The target is DNA-directed RNA polymerase subunit omega from Gammaproteobacteria.

Target sequence: MARVTAEDCLLRIPNQFELTLVAAKRARQLARGAEARLPWGNHKSTVLSLREIADGYVGRDVLAEQDLPAIQQPKVDLEPLDASFDL

Starting antibody Fv, numbered sequentially along each chain: VH: EVQLVESGAEVKKPGSSVKVSCKASGDTSNDYVMSWVRQAPGQGLEWMGGIFLEGGRTNYAQKFQGRVTITADESTSTAYMELSSLRSEDTAVYYCARSPDYYYGSSSGYDVLAVWGQGTTVTVSS VL: QSALTQPASVSGSLGQSVTISCTGSSSLIGKYRLVSWYQQHPGKAPNLMIYDTNRASGVSNRFSGSKSGNTASLTISGLQAEDEADYYCSSLGPRFRWVFGGGTKLTVL

Here is the predicted structure of the unmutated complex.
């Protein structure tokens, strides 16, 4: 069961401030129903976003993407961003 | 416009080390990855490792972990690859190759090797 | 033996089309992976031709790239003698490690 490290993510996005911005935006996208590019497993959106970055499925271009609509059909509980990311 | 020029051919004995340089000209950015790729006679391309010019972070192919060291000098726009404990099987042409600067449409931003050096022939023989 | 599988050789006649395949796992040639193609003439460095479906600067529109499932394809139409070369597919895989296919020798008949 491999853990995602900051070093794994920094191989993809070698600027720590930019990595934090990408990870936060991607986690919000996932929490709002964006299609995951890796299996969720038991992960929260904050961990899944870091796994997507580390494995190279998500990069800096996410910062240019438009936000997903805030409300979809029946309310989906928005998952809060967890601060479990370790840089 | 960007050109990569590698150091000259080397003849080495088994057990020694070789250090190949790769100087970039026409390049004003450090936001790229410089990779080293080798090709033994009659064989295919084999990635050895790479370095981010800004910050000096490295990553190596598992096969070469422990034998290869990649460094860079940002002030001269030059990358170096040192391979130790040479064997006859290390006889190859060693290419440097760099990514473009970061761009959209890529999940990592560094997914291609856009510019290649001319290659450095390293011969390992007694 | 490479994680990206290419045919060892392909051939085609002048003016015809040929397709070179590159097959791998979804971690190398999946929906969100970029596959690039390199041309190498004897004694020369490789040259980037295609990244995903885009042509590198200066590359003839006779070259095109496509991907379906876990197979990427390089198609060369209107074959010319100068197209005779070795062709490699490549992908930047997990843990930021590049993988090259074994290479395909194209012979123009």
């Amino acid at each position: 069961m491999a853990r995602v490290t900051a070093e794994d993510c920094l191989l993809r996005i070698p600027n720590q401030f930019e990595l934090t911005l990408v990870a936060a935006k991607r986690a919000r996208q996932l929490a709002r129903g964006a299609e995951a590019r890796l299996p969720w497993g038991n992960h929260k959106s904050t961990v899944l976003s870091l796994r997507e970055i580390a494995d190279g499925y998500v990069g800096r271009d996410v910062l240019a993407e438009q936000d997903l609509p805030a409300i979809q059909q029946p309310k989906v509980d928005l998952e809060p961003l967890d601060a479990s990311f370790d840089l | 416009e960007v050109q990569l020029v590698e150091s000259g051919a080397e003849v080495k004995k088994p057990g020694s080390s070789v250090k190949v340089s790769c100087k970039a000209s026409g390049d004003t950015s450090n936001d790229y990855v410089m990779s080293w790729v080798r090709q033994a006679p009659g064989q295919g391309l084999e990635w050895m490792g790479g370095i981010f010019l800004e910050g000096g972070r490295t990553n190596y192919a598992q096969k070469f972990q422990g034998r290869v060291t990649i460094t860079a000098d940002e002030s001269t726009s030059t990358a170096y690859m040192e391979l130790s404990s040479l064997r006859s099987e290390d006889t190859a042409v060693y290419y440097c190759a760099r990514s473009p600067d970061y761009y959209y449409g890529s999940s990592s931003g560094y997914d291609v090797l856009a510019v290649w050096g001319q290659g450095t022939t390293v011969t390992v023989s007694s | 033996q490479s994680a990206l599988t290419q045919p060892a050789s392909v051939s085609g006649s002048l003016g015809q089309s040929v397709t070179i395949s590159c097959t791998g796992s979804s971690s190398l040639i999946g929906k969100y992976r970029l596959v690039s193609w390199y041309q190498q003439h004897p004694g020369k460095a490789p040259n980037l031709m295609i990244y995903d479906t885009n042509r590198a600067s200066g590359v003839s529109n006779r070259f095109s790239g496509s991907k379906s499932g876990n197979t990427a394809s390089l198609t060369i139409s209107g074959l010319q003698a100068e197209d005779e070369a070795d062709y490699y597919c490549s992908s930047l895989g997990p843990r930021f490690r590049w993988v090259f296919g074994g290479g395909t020798k194209l012979t123009v008949l």

Every structure and binding outcome here is computed rather than measured.

## Step 1: VH F52Y

Is the VH F52Y variant predicted to bind the target more strongly? Yes, it appears to bind far more strongly. The starting design cannot be placed reliably on the target, whereas the variant docks with VH Y52, in CDR-H2, against target loop residues P14 and N15. The added hydroxyl may suit this partly polar surface, though no hydrogen bond to it is seen. The variant becomes the reference, the design to beat.

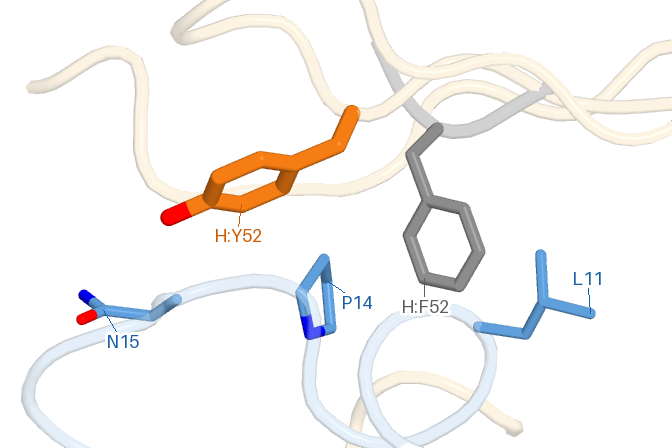
VH F52Y near target L11, P14 and N15, with the old side chain gray, the new one orange and target residues blue. Here and below, any dashes link polar atoms that lie close in one sampled model; the description keeps to bonds found in a majority of the models.

## Step 2: VH Y52Q+Y110R

Does VH Y52Q+Y110R bring about stronger predicted binding than the reference? No, it weakens. VH Q52 trades the contacts with target P14 and N15 for hydrogen bonds to the L10 and L11 backbone. In CDR-H3, VH Y110 lies against target I13, P14 and R60 and hydrogen-bonds to E18 and R60, but arginine holds no contact, perhaps repelled by R60. The pose shifts, and either mutation could be responsible.

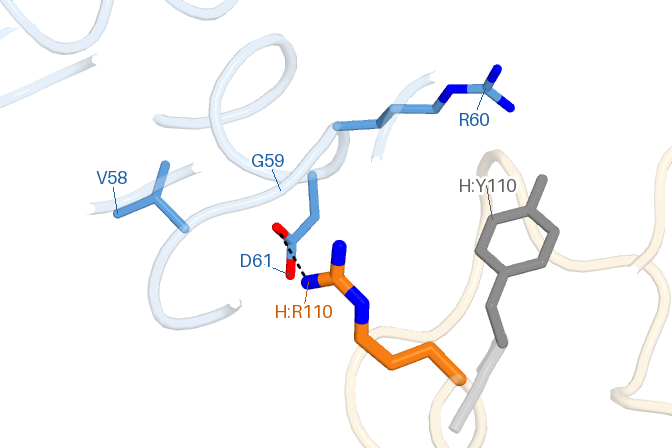
VH Y110R with target V58, G59, R60 and D61, the old binder overlaid on the new pose.

## Step 3: VH G105S+V112I

If the binder carried VH G105S+V112I, would its modelled binding get stronger? Yes, it would. In CDR-H3, VH G105 only grazes target D61, while serine there makes a backbone hydrogen bond to target R60. Being less flexible than glycine, it may steady the loop. VH position 112 has no lasting contact before or after, but its contribution cannot be separated out. Both mutations join the reference.

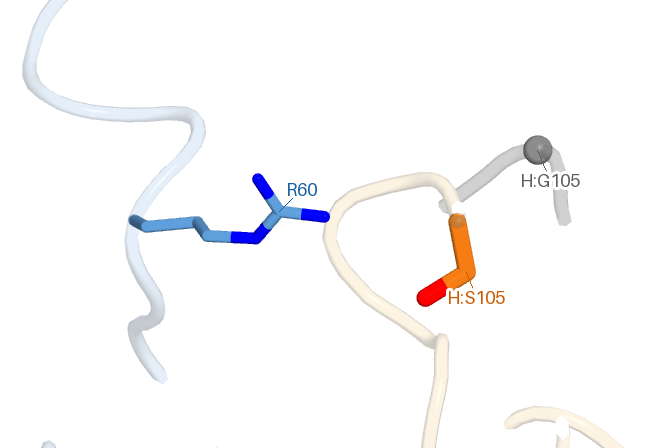
VH G105S with target R60, the old binder overlaid on the new pose.

## Step 4: VH R57Y + VL F96Y

Does VH R57Y + VL F96Y improve binding, or is it a liability? It is predicted to be a large liability. In the reference, VH R57 in CDR-H2 rests on target L10 and L11, and VL F96 in CDR-L3 on target L11 and R12. With both contacts to this helix altered, no reliable pose emerges.

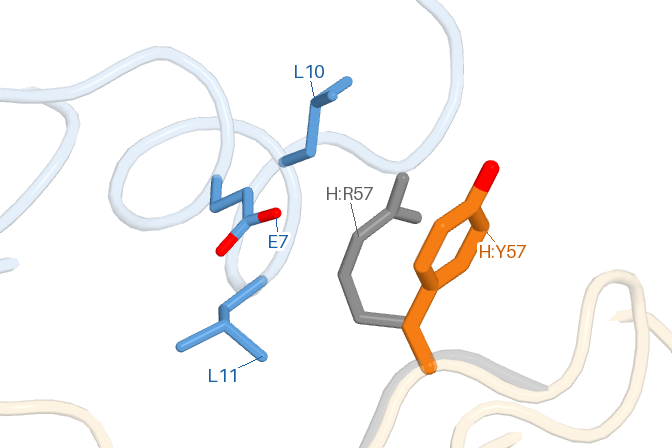
VH R57Y with target E7, L10 and L11, the variant overlaid on the earlier pose.

## Step 5: VL F96Y

Say we engineer only VL F96Y into the binder: gain, loss, or no real change? A predicted loss. The ring still meets target L11 and R12, so its hydroxyl may be awkward to bury there. Elsewhere, VH D31 gains a hydrogen bond to target N15 but nears the like-charged E18. The loss is smaller than in step 4, suggesting that VH R57Y contributes there.

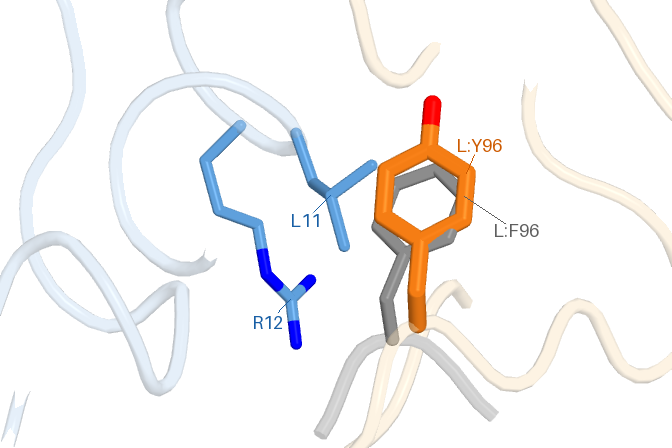
VL F96Y beside target L11 and R12.

## Step 6: VH Y52F

Is the VH Y52F variant predicted to bind more strongly? No, it appears to bind far more weakly. VH Y52 sits against target P14, and without its hydroxyl the binder no longer docks reliably. This mirrors step 1, so the CDR-H3 mutations have not made the tyrosine dispensable.

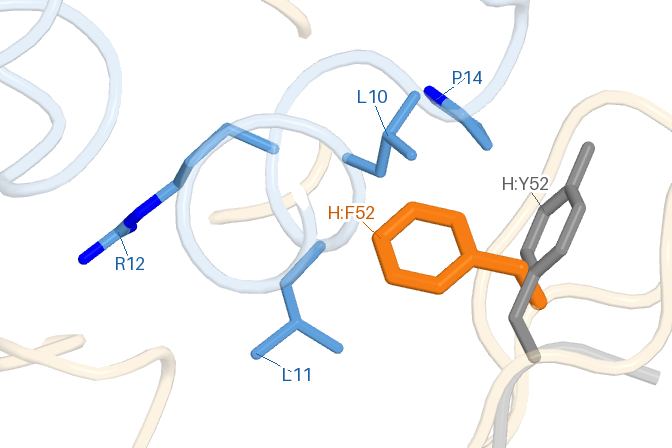
VH Y52F near target L10, L11, R12 and P14.

## Step 7: VH E54G

Does VH E54G bring about stronger binding than the reference? No, computed binding weakens. Neither residue at this CDR-H2 position holds a target contact, so contacts do not explain the result. Glycine may loosen the loop that presents VH Y52 and R57.

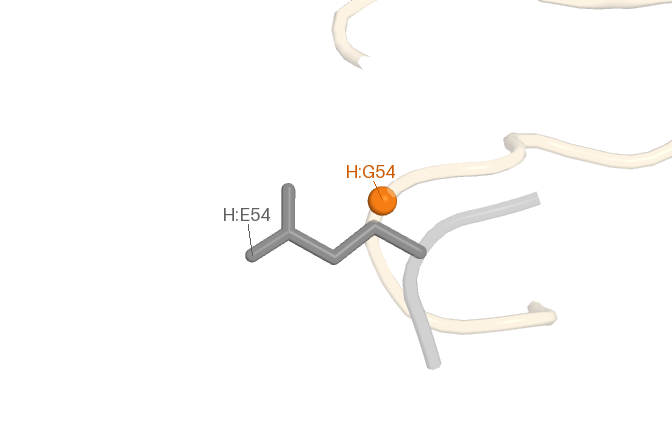
VH E54G, with no target residue close enough to draw.

## Step 8: VH G109E

If the binder carried VH G109E, would its binding get stronger? Yes, it is expected to. This CDR-H3 position has no stable target contact either way, but the pose shifts. VH Y52 moves from target P14 to L11, and VH Y102 gains contacts with target R12 and G59. VH Y110 leaves target P14, while VL R33 escapes the nearby positive charge of target R12. The benefit seems indirect, perhaps arising from loop shape or charge. The mutation joins the reference.

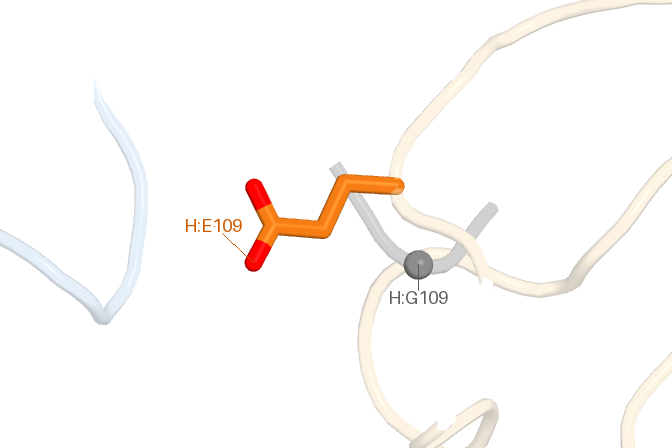
VH G109E, with no target residue within drawing range.

## Step 9: VH Y103Q

Does VH Y103Q improve binding, or is it a liability? It is a large predicted liability. VH Y103, in CDR-H3, nestles among target I13, P14, E18 and R60 and hydrogen-bonds to E18. Glutamine keeps only the P14 contact and a backbone hydrogen bond to R60. New polar links from VL K31 and Y32 to target E35 apparently cannot make up for the missing ring.

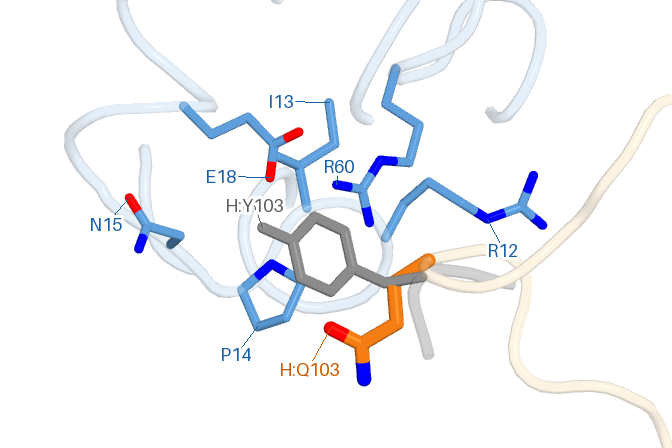
VH Y103Q among target R12, I13, P14, N15, E18 and R60.

## Step 10: VH Y103M

Say we engineer in VH Y103M: gain, loss, or no real change? A large loss in modelled binding. Methionine still touches target I13, P14 and R60, but the hydrogen bonds to E18 and R60 are gone. Together with step 9, this suggests the site needs both a broad ring and a polar tip that reaches target E18.

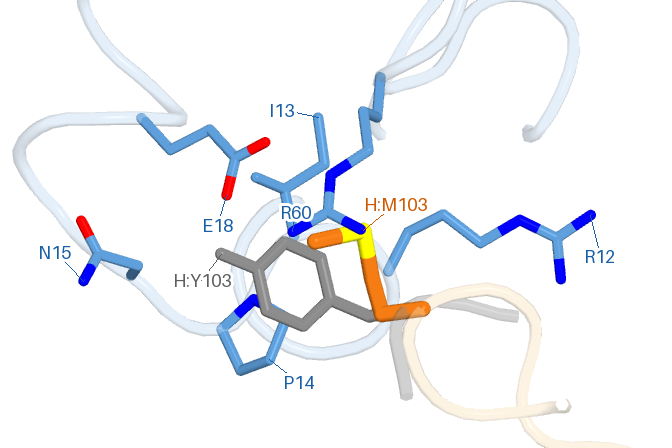
VH Y103M among target R12, I13, P14, N15, E18 and R60.

## Step 11: VH R57I+S105G

Does the VH R57I+S105G variant show enhanced predicted affinity over the reference? No, it is greatly diminished. The binder docks differently: VH R57 covers target L10, L11 and P14, whereas isoleucine lands on Q16, F17 and T20. VH S105 has no lasting contact in the current reference, and glycine makes backbone hydrogen bonds to target R28 and R32. New contacts need not mean a better interface, and neither mutation can be singled out.

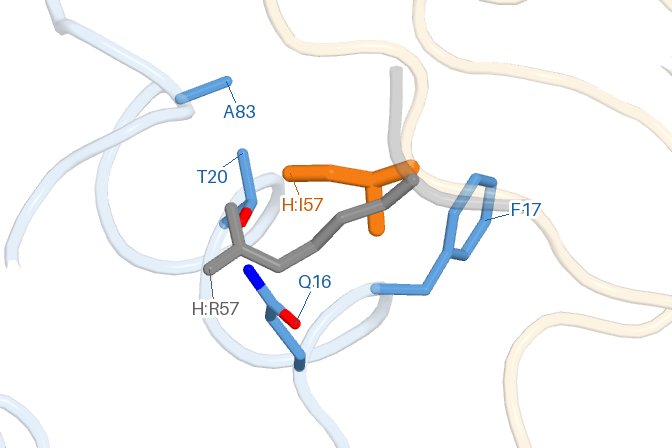
VH R57I with target Q16, F17, T20 and A83, the old binder overlaid on the new pose.

## Step 12: VH E54I + VL L28D

Is the VH E54I + VL L28D variant predicted to bind more strongly? No, it appears comparable. Neither position, in CDR-H2 and CDR-L1 respectively, engages the target before or after. VH R57 gains a salt bridge to target E7 without evident net benefit, and the reference stays unchanged.

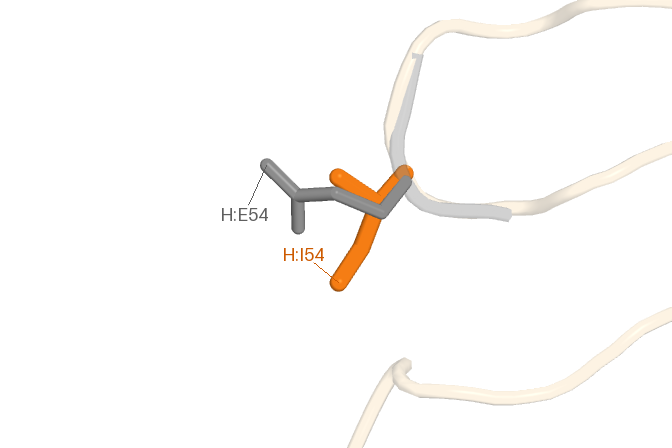
VH E54I, with no target residue near enough to show.

## Step 13: VH R57Y

Does VH R57Y alone bring about stronger binding than the reference? No, predicted binding weakens sharply. Tyrosine keeps contact with target L10 and L11 and trades P14 for E7, but VH Y52 and N59 both lose target L11. A rigid ring may disturb neighbors that the flexible arginine accommodates, and it removes a positive charge near target E7.

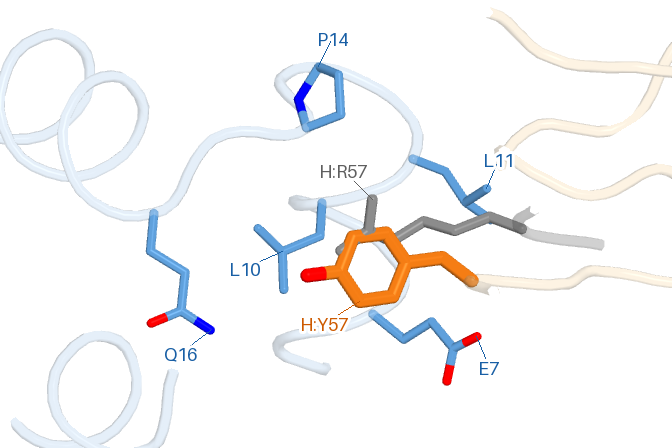
VH R57Y near target E7, L10, L11, P14 and Q16.

## Step 14: VH R57W

If the binder carried VH R57W, would its modelled binding get stronger? No, it would weaken greatly. Arginine's contacts with target L10, L11 and P14 give way to a complex with no dependable pose. As with tyrosine, a bulky, uncharged ring seems a poor substitute for a slender, charged chain.

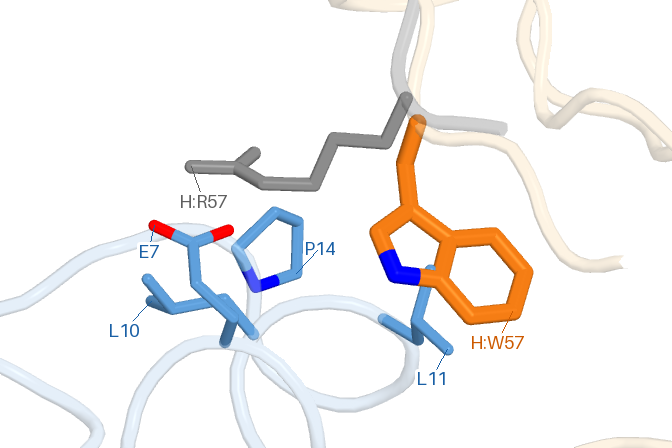
VH R57W with target E7, L10, L11 and P14, the variant overlaid on the earlier pose.

## Step 15: VH Y52H+Y102D

Does VH Y52H+Y102D improve binding, or is it a liability? It is computed to be a large liability. VH Y102, in CDR-H3, lies against target R12, G59 and R60 and hydrogen-bonds to the R60 backbone. Aspartate keeps none of this, perhaps being too short despite its complementary charge. VH H52 meets target P14 rather than L11, the pose shifts, and VH Y103 and Y104 lose target P14. The two mutations' effects cannot be separated.

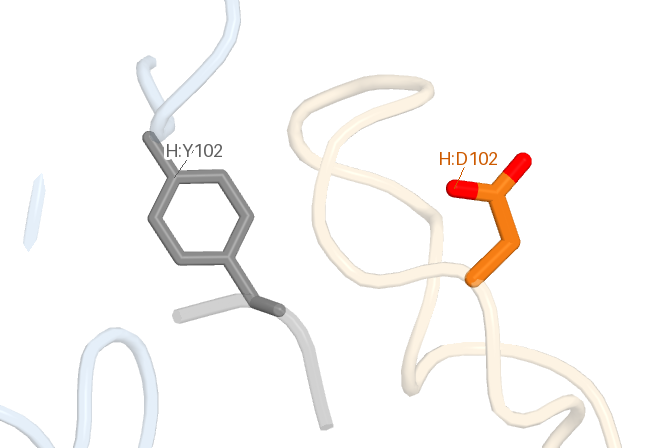
VH Y102D, the old binder overlaid on the new pose, with no target residue close enough to draw.

## Step 16: VH Y104P

Say we engineer in VH Y104P: gain, loss, or no real change? A large predicted loss. VH Y104 rests on target P14, whereas proline only brushes R60. The pose shifts, undoing the contacts that VH Y52 and Y102 gain in step 8. Proline may distort CDR-H3 as well as removing the aromatic surface.

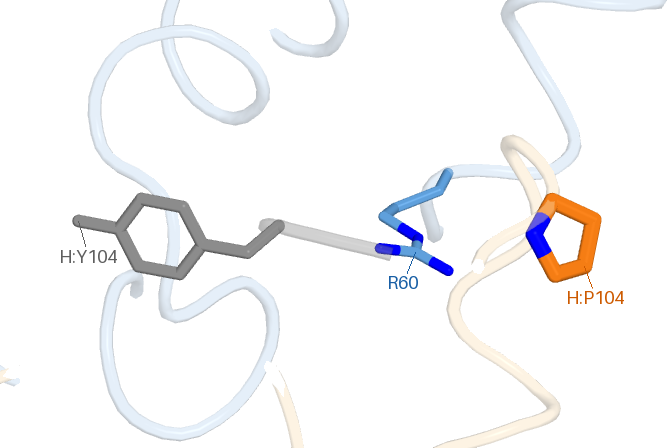
VH Y104P with target R60, the old binder overlaid on the new pose.

## Step 17: VH Y52R

Does the VH Y52R variant show enhanced predicted affinity over the reference? No, it is greatly diminished. Tyrosine sits against target L11, while arginine only skims L11 and P14, probably fitting these nonpolar residues less well. VH Y102 also loses target G59 and R60, and new polar contacts elsewhere do not compensate.

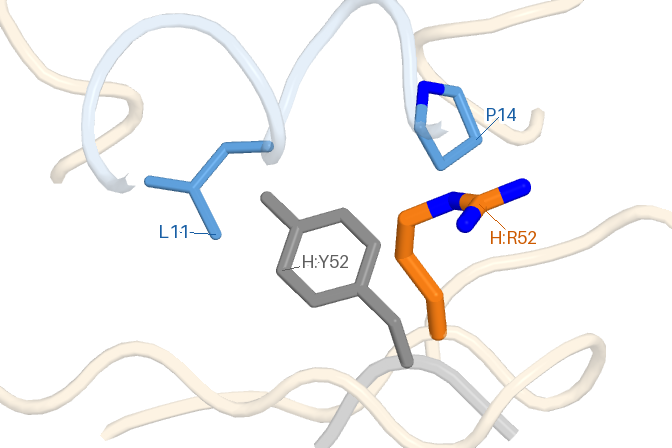
VH Y52R near target L11 and P14.

## What the predictions favor

The best design carries VH F52Y+G105S+G109E+V112I with VL unchanged. It has a confidently modelled interface and is predicted to bind far better than the start.

Its sequence: VH: EVQLVESGAEVKKPGSSVKVSCKASGDTSNDYVMSWVRQAPGQGLEWMGGIYLEGGRTNYAQKFQGRVTITADESTSTAYMELSSLRSEDTAVYYCARSPDYYYSSSSEYDILAVWGQGTTVTVSS VL: QSALTQPASVSGSLGQSVTISCTGSSSLIGKYRLVSWYQQHPGKAPNLMIYDTNRASGVSNRFSGSKSGNTASLTISGLQAEDEADYYCSSLGPRFRWVFGGGTKLTVL

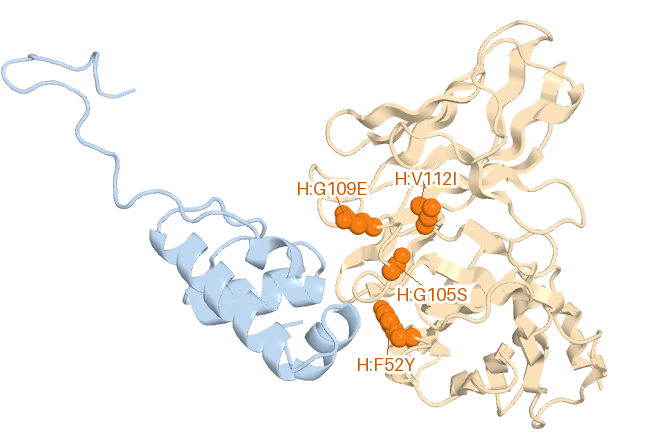
The final complex, with the target pale blue, the binder pale orange and side chains that differ from the start as orange spheres.

The predictions favor tyrosines over the target's L11 to P14 stretch and around R60. VH Y52 needs its hydroxyl, VH Y103 combines ring packing with a hydrogen bond to target E18, and VH Y102 and Y104 flank it. Around target L11, arginine is preferred at VH 57 and phenylalanine at VL 96. Away from direct contact, glutamate does better than glycine at VH 54 and 109, and VH S105 and I112 are supported as a pair.

Contacts untested by mutation complete the modelled interface. VH D111 forms a salt bridge with target R12, VL R95 pairs with target D8 and D55, and VL Y32 and R33 lie against target Y57.

The predictions argue against replacing the contacting tyrosines, putting aromatic rings at VH 57 or adding a hydroxyl at VL 96. New polar contacts at the edges are not expected to repay lost packing at the center.